Engineer: A leucine on one of the target's helices meets two of the binder's aromatic rings. The target is an archaeal Fe-S cluster protein and the binder is a nanobody, each numbered sequentially along its chain.

Target: MSYFFYENIMDHYKNPRNKGKLDFYDSEYGDSNPTCGDSVKIYLKVNGNKIEKISFEGSGCALSIASSSILTEMVKGTNLDDALNLSEKDIMNELGIKELGPNRIKCVALPVKVLKMAILSYKAKQL

Starting nanobody: EVQLVESGGGQVETGGSLRLSCQASGSISSITLMAWFRQRPGKEREFVATIDLKDGDTTYGSSVKGRFTISRDNAKSTVYLQMNSLKPEDTAVYYCYAHYRGDSSWGQGTQVTVSS

The two are predicted to dock like this:
């Protein structure tokens, strides 16, 4: 475990970006992993097929919170369709994590799934 | 461009089962995610289930989790929705959705009616 990877996770855990609820949003989605107690909810404000504003609320392990923090930073201002292509590997790369065991990878996967579901919920409402 | 055709809808009694199919054609190799949505009478279209075609990962709406199963064939051209323990609240038009690079497609929908 490299020192660099440690600092990234702790920074995003102790100083989470975009944590909170948006005053105005176009879509929201929340989910939890009852086995380990992680929960994540994401709020999206969309403008012209792009994520104008994004925030999350959540509780759980440090990796879950750090992953939500970095994910929301990565997708702010990006196209909805590009955000749908993200995976937990993209989050791991941004945090400097080369590999995770099967239990820890769930902490990273949860916020990615929640984001994708929030985007799909938004698309459904536009029809 | 991708075209989607749903089939398998119909009428079934409460507690029964149906299997929906969605066949994709066109640029099917570019599809990265497929999903089912539904529109219940007087309601907005809502998410039902997704399958990520890159790794097979699935996600379900809370009202159908444990009762519905999304799956795909080996060629990734057809996606299924197995619907078990059906309730009158599941009555809806079910739509297939595909996401592919830079675009998305919707099917025409198939009616599912669950009677008492």
């Amino acid at each position: 475990m490299s020192y660099f990877f440690y600092e990234n996770i702790m920074d995003h855990y102790k100083n989470p970006r975009n944590k909170g609820k948006l005053d105005f949003y176009d879509s929201e989605y929340g989910d939890s992993n009852p086995t380990c107690g992680d929960s994540v909810k994401i709020y999206l404000k969309v403008n012209g097929n792009k994520i104008e504003k994004i925030s999350f609320e959540g509780s759980g392990c440090a990796l879950s919170i750090a992953s939500s923090s970095i994910l929301t930073e990565m997708v702010k201002g990006t196209n909805l369709d590009d955000a749908l292509n993200l995976s937990e590997k993209d989050i791991m790369n941004e945090l400097g994590i080369k590999e995770l065991g099967p239990n820890r990878i769930k902490c990273v996967a949860l916020p990615v799934k929640v984001l994708k579901m929030a985007i799909l919920s938004y698309k459904a409402k536009q029809l | 461009e991708v075209q989607l055709v749903e089939s398998g809808g119909g009428q079934v009694e409460t507690g029964g089962s149906l299997r929906l199919s969605c066949q994709a054609s066109g640029s099917i190799s570019s599809i990265t995610l497929m999903a089912w949505f539904r529109q219940r009478p007087g309601k907005e279209r809502e998410f039902v289930a997704t399958i990520d075609l890159k790794d097979g990962d699935t996600t379900y709406g809370s009202s159908v989790k444990g009762r519905f199963t999304i799956s795909r064939d080996n060629a990734k051209s057809t996606v299924y929705l197995q619907m078990n323990s059906l309730k009158p609240e599941d009555t809806a038009v079910y739509y297939c959705y595909a996401h592919y690079r830079g675009d998305s497609s919707w099917g025409q929908g198939t009616q599912v009616t669950v009677s008492s």

Analyst: That is target Leu120, against binder Phe37 and Tyr97. Nearby, target Met117 and Ala124 offer more nonpolar surface, with Asp81, Asn85, Lys113 and Lys116 supplying polar partners. Every structure and outcome here is a computed prediction, unverified by measurement.

Engineer: How does Leu33Val/Tyr97His/Ser104Ile bind compared with the start?

Analyst: Far more weakly, by prediction. Binder Tyr97 originally rests against target Leu120 and Lys123, while Leu33 and Ser104 only graze the target. The mutant has no reliable pose, and no single edit can be blamed.

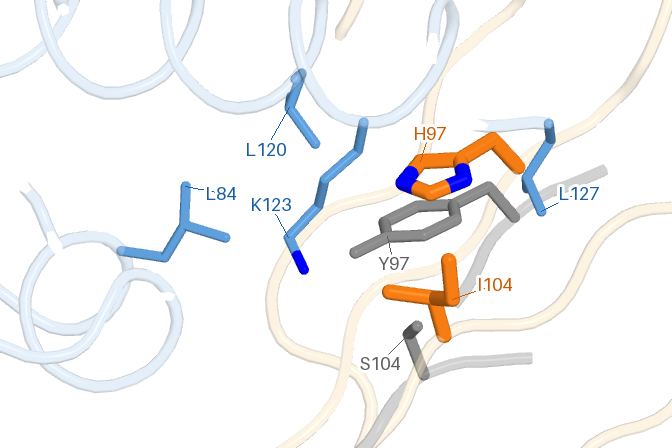
Binder edits Tyr97His and Ser104Ile near target Leu120 and Lys123, with old side chains gray, new ones orange and target residues blue. These views use one predicted model apiece and draw its polar contacts as dashes; the discussion ignores those that don't recur across predictions.

Engineer: Is complex formation favoured or disfavoured by Thr59Leu?

Analyst: Neither; predicted binding is about the same. In CDR2, threonine lies against target Met117. Leucine also reaches target Lys113, without evident benefit, so threonine stays.

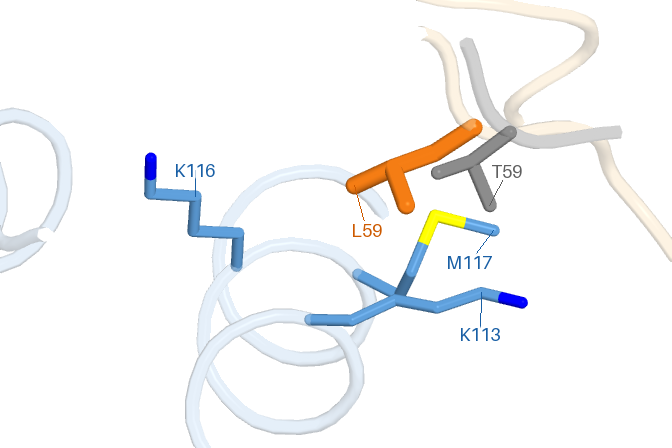
Binder Thr59Leu beside target Lys113, Lys116 and Met117.

Engineer: Give me a call on Lys54Pro/Asp57Ser/Ser104Lys: keep, cut or indifferent?

Analyst: Cut; predicted binding worsens greatly, and no dependable pose emerges. The edits remove binder Lys54's hydrogen bond to the target Asn85 backbone and binder Asp57's salt bridge to target Lys113. They also put a positive charge near target Lys123. Any of these could contribute.

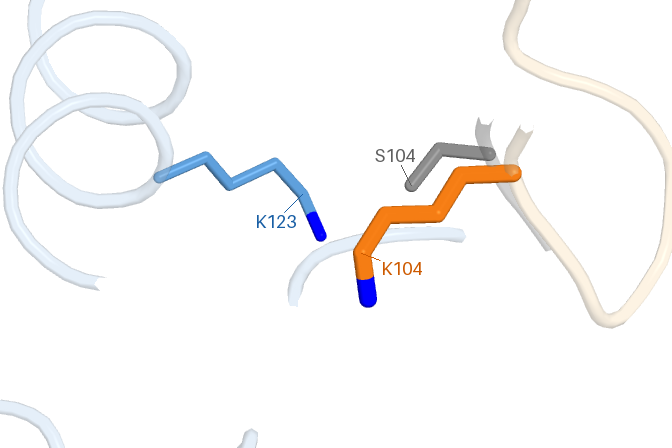
Binder Ser104Lys near target Lys123.

Engineer: How does Ser104Phe alone compare?

Analyst: It is predicted to bind more weakly, and its placement is uncertain. This CDR3 serine only brushes target Lys123, so a bulky ring may be hard to accommodate. The starting design remains the parent sequence.

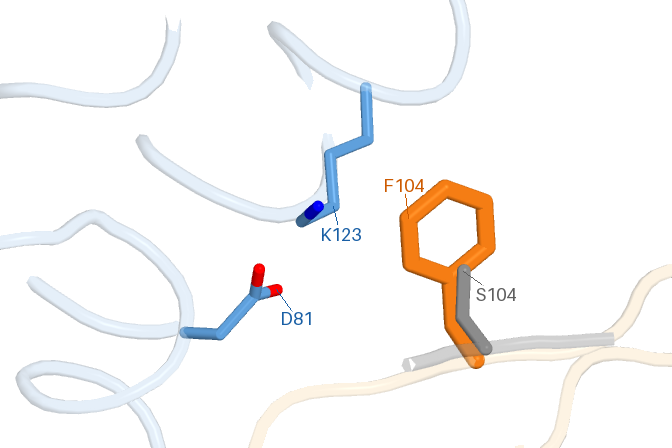
Binder Ser104Phe near target Asp81 and Lys123.

Engineer: Does Arg101Gly favour or disfavour the complex?

Analyst: It favours it in the prediction, and this mutant becomes the parent sequence. The CDR3 arginine has no stable partner, and glycine just skims target Asn85. Contacts hardly explain the gain; shedding a long, positive side chain may help the loop settle.

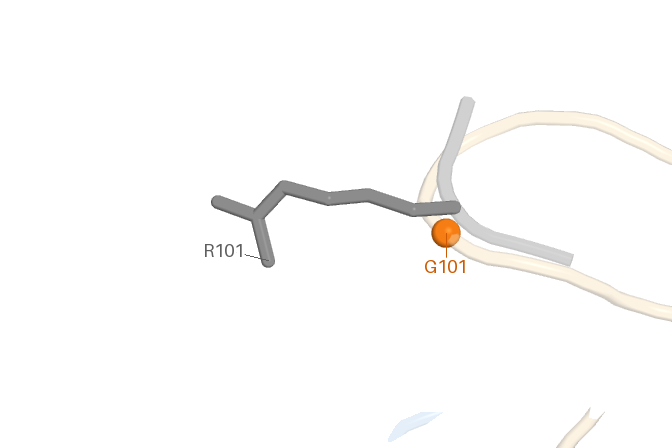
Binder Arg101Gly, with no target residue close enough to draw.

Engineer: Your call on Thr50Met/Thr58Gln/Tyr97Trp?

Analyst: Cut; expected binding worsens. Binder position 50 shifts from target Met117 to Leu120, which binder Phe47 now also meets. Position 58 still only grazes target Lys113. Trp97 retains target Leu120 but exchanges Lys123 for Leu84. That rearrangement may fit less well, though the edits cannot be judged separately.

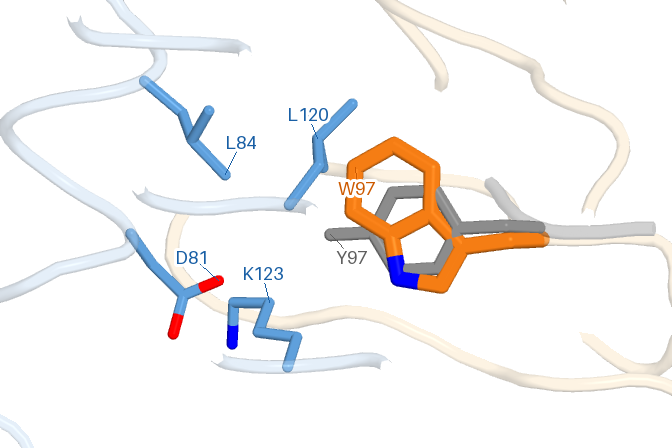
Binder Tyr97Trp among target Asp81, Leu84, Leu120 and Lys123.

Engineer: Describe how Thr50Ile binds.

Analyst: Much as the parent sequence does, by prediction. Both side chains sit against target Met117, so extra hydrophobicity seems to add little. Binder Lys54 also comes near the like-charged target Lys116. The edit is not retained.

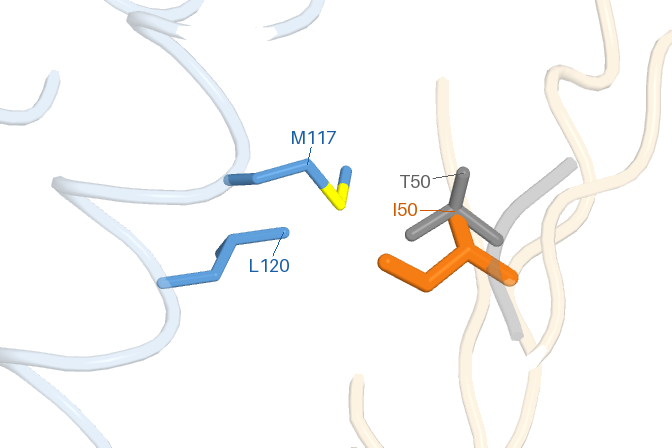
Binder Thr50Ile beside target Met117 and Leu120.

Engineer: Is the complex favoured by Asp103Tyr, or disfavoured?

Analyst: Neither; computed binding hardly moves. Both residues make only glancing contact with target Asp81. Binder Ser104 gains a hydrogen bond to that aspartate, with no clear payoff.

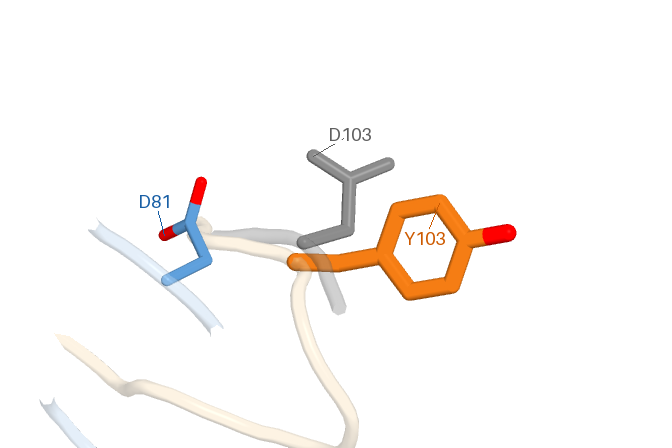
Binder Asp103Tyr near target Asp81.

Engineer: Keep, cut or indifferent on Asp103Asn?

Analyst: Indifferent; predicted binding is flat. Asparagine removes the charge and still only skirts target Asp81. Together with tyrosine, this suggests that repulsion between the two aspartates matters little. Asp103 stays in the parent sequence.

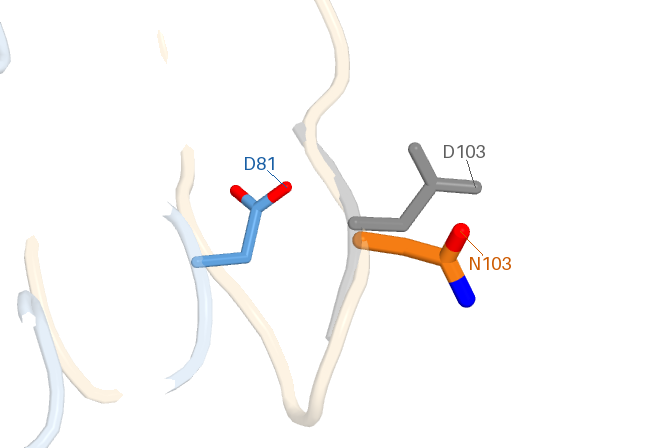
Binder Asp103Asn near target Asp81.

Engineer: How does Tyr97Val compare with the parent sequence?

Analyst: It binds more weakly in the model, so tyrosine stays. Valine loses target Lys123 and scarcely reaches Leu120. Binder Phe37 and Phe47 pick up target Ser121 and Tyr29 respectively, and binder Lys54 nears target Lys116. Tyrosine's ring probably fills a space across the leucine and the lysine's hydrocarbon stem that valine cannot.

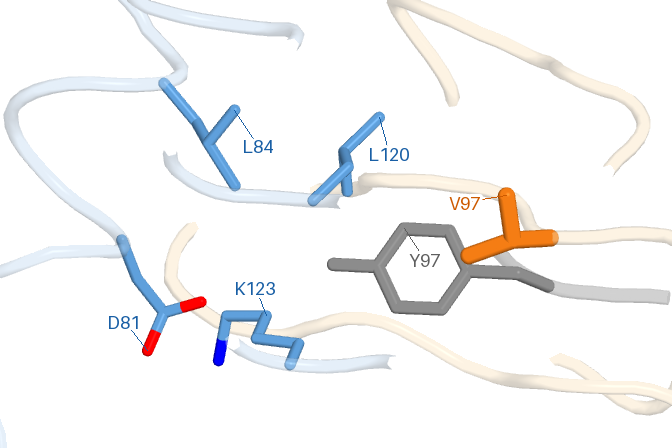
Binder Tyr97Val among target Asp81, Leu84, Leu120 and Lys123.

Engineer: Is formation favoured or disfavoured by Thr59Ile?

Analyst: Disfavoured, by prediction, and it is dropped. Isoleucine keeps target Met117 and adds Lys113, just as leucine does in the earlier, roughly neutral mutant. The contacts do not explain the difference.

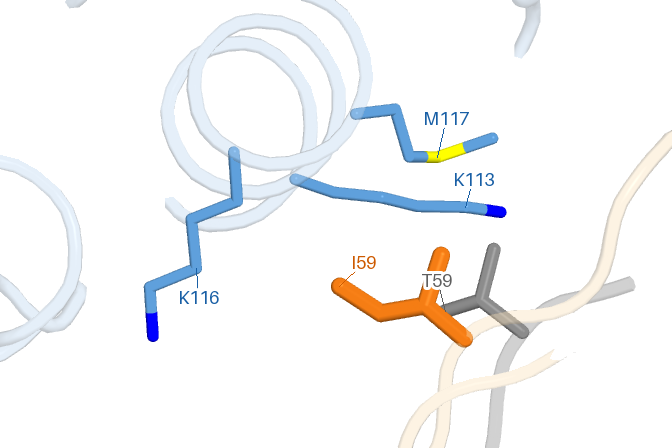
Binder Thr59Ile beside target Lys113, Lys116 and Met117.

Engineer: What is the call on Gly102Ser?

Analyst: Keep; predicted binding improves, giving a new parent sequence. Glycine only brushes target Asp81, whereas serine hydrogen-bonds to target Asp82. A small hydrogen-bond donor suits this acidic patch, which plausibly explains the gain.

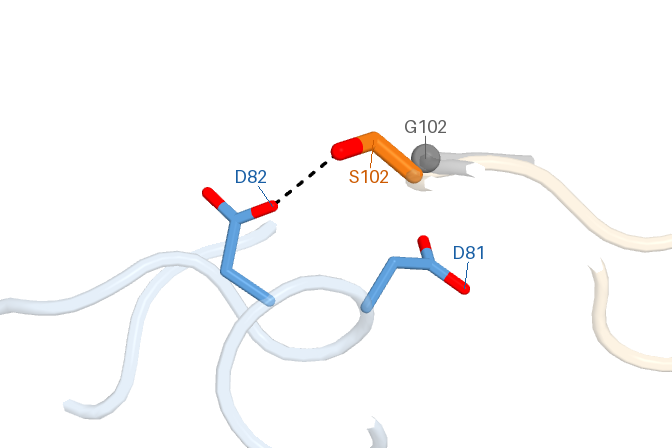
Binder Gly102Ser beside target Asp81 and Asp82.

Engineer: And how does Gly101Asp bind?

Analyst: About as well as the parent sequence, in the prediction. Binder Gly101 now hydrogen-bonds to target Asn85 through its backbone, and aspartate does likewise. That bond needs no side chain, which may be why the swap matters so little. Glycine stays.

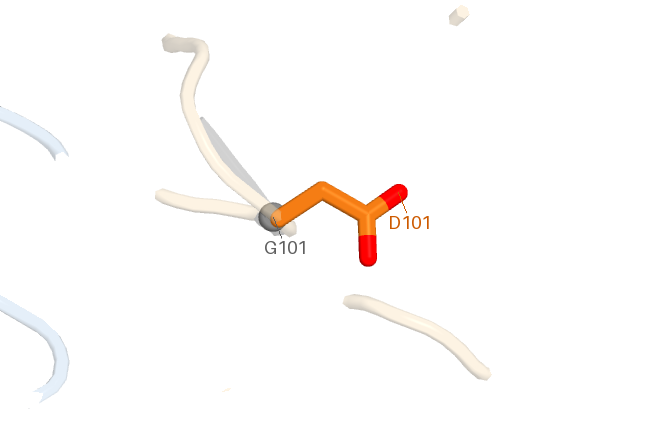
Binder Gly101Asp, with no target residue close enough to draw.

Engineer: Does Asp52Glu favour or disfavour the complex?

Analyst: It is predicted to favour it, and is carried forward. Binder Asp52 pairs with target Lys116 in the starting design but has no steady contact in the parent sequence. Glutamate restores the salt bridge, probably because its extra methylene gives the charge more reach.

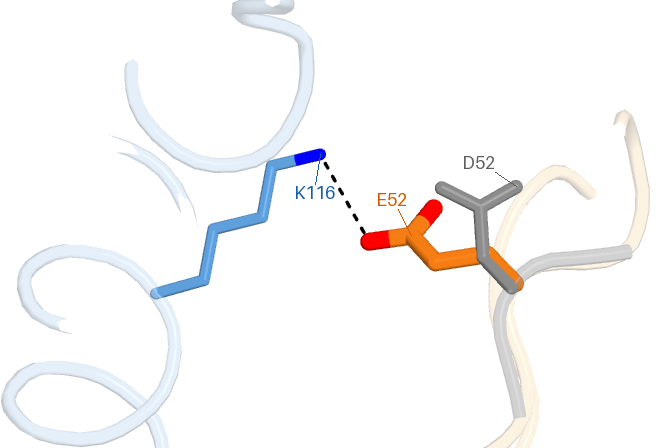
Binder Asp52Glu beside target Lys116.

Engineer: Keep, cut or indifferent on Ile28Thr/Leu33Phe/Asp103Thr?

Analyst: Keep; expected binding improves. In CDR1, Leu33 only grazes target Leu120, whereas Phe33 nestles against target Leu84, Lys116 and Leu120. Binder Phe47 gains target Leu120, while binder Thr50 loses Met117. Position 28 still lacks a stable contact, and 103 still skims target Asp81. The ring filling a nonpolar gap is a plausible explanation, but no mutant isolates it.

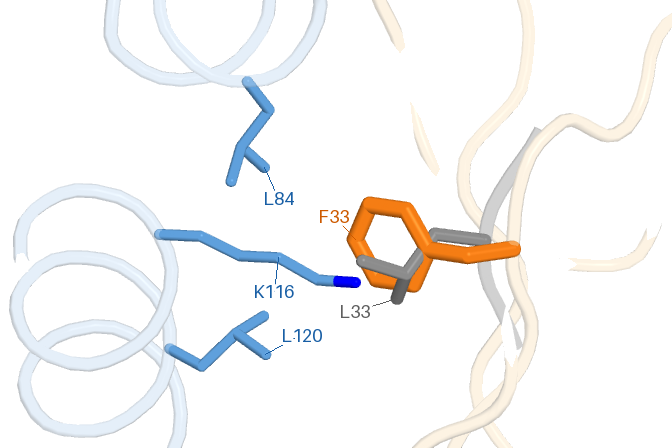
Binder Leu33Phe against target Leu84, Lys116 and Leu120.

Engineer: Which design is best overall?

Analyst: That last mutant, carrying Ile28Thr/Leu33Phe/Asp52Glu/Arg101Gly/Gly102Ser/Asp103Thr. It is predicted to bind far better than the start, with a confidently modelled interface.

Final nanobody: EVQLVESGGGQVETGGSLRLSCQASGSTSSITFMAWFRQRPGKEREFVATIELKDGDTTYGSSVKGRFTISRDNAKSTVYLQMNSLKPEDTAVYYCYAHYGSTSSWGQGTQVTVSS

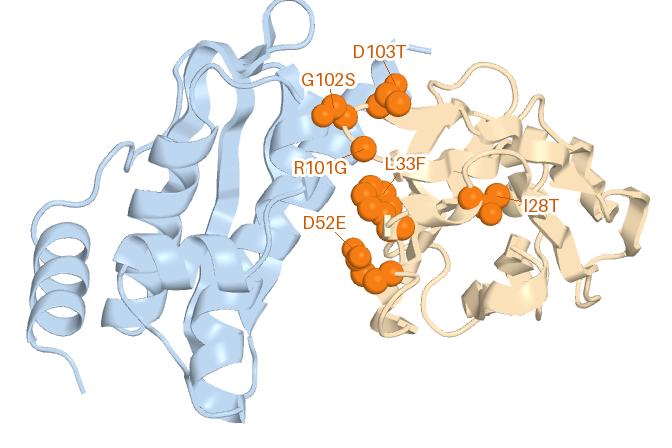
The whole final complex, with the target pale blue, the binder pale orange and side chains that differ from the start as orange spheres.

Engineer: So what does this target want from a binder?

Analyst: The predictions favour aromatic cover around target Leu120, supplied by binder Phe33, Phe37, Phe47 and Tyr97. Binder Arg45 and Trp106 extend the packing to target Leu127, and Thr59 lies against target Lys113 and Met117.

Around that core, they favour polar groups that reach their partners: binder Glu52 to target Lys116, and binder Ser102 to target Asp82. Binder His99, never varied, hydrogen-bonds to target Asn85 and the Asp81 backbone. Binder position 101 contributes through its backbone, with glycine or aspartate preferred to arginine, while 103 tolerates several side chains.

They argue against shrinking binder Tyr97 to valine, putting phenylalanine at 104 or using isoleucine at 59. The larger hydrophobic side chains tried at binder positions 50 and 59 bring no predicted gain, even when they touch more of the target.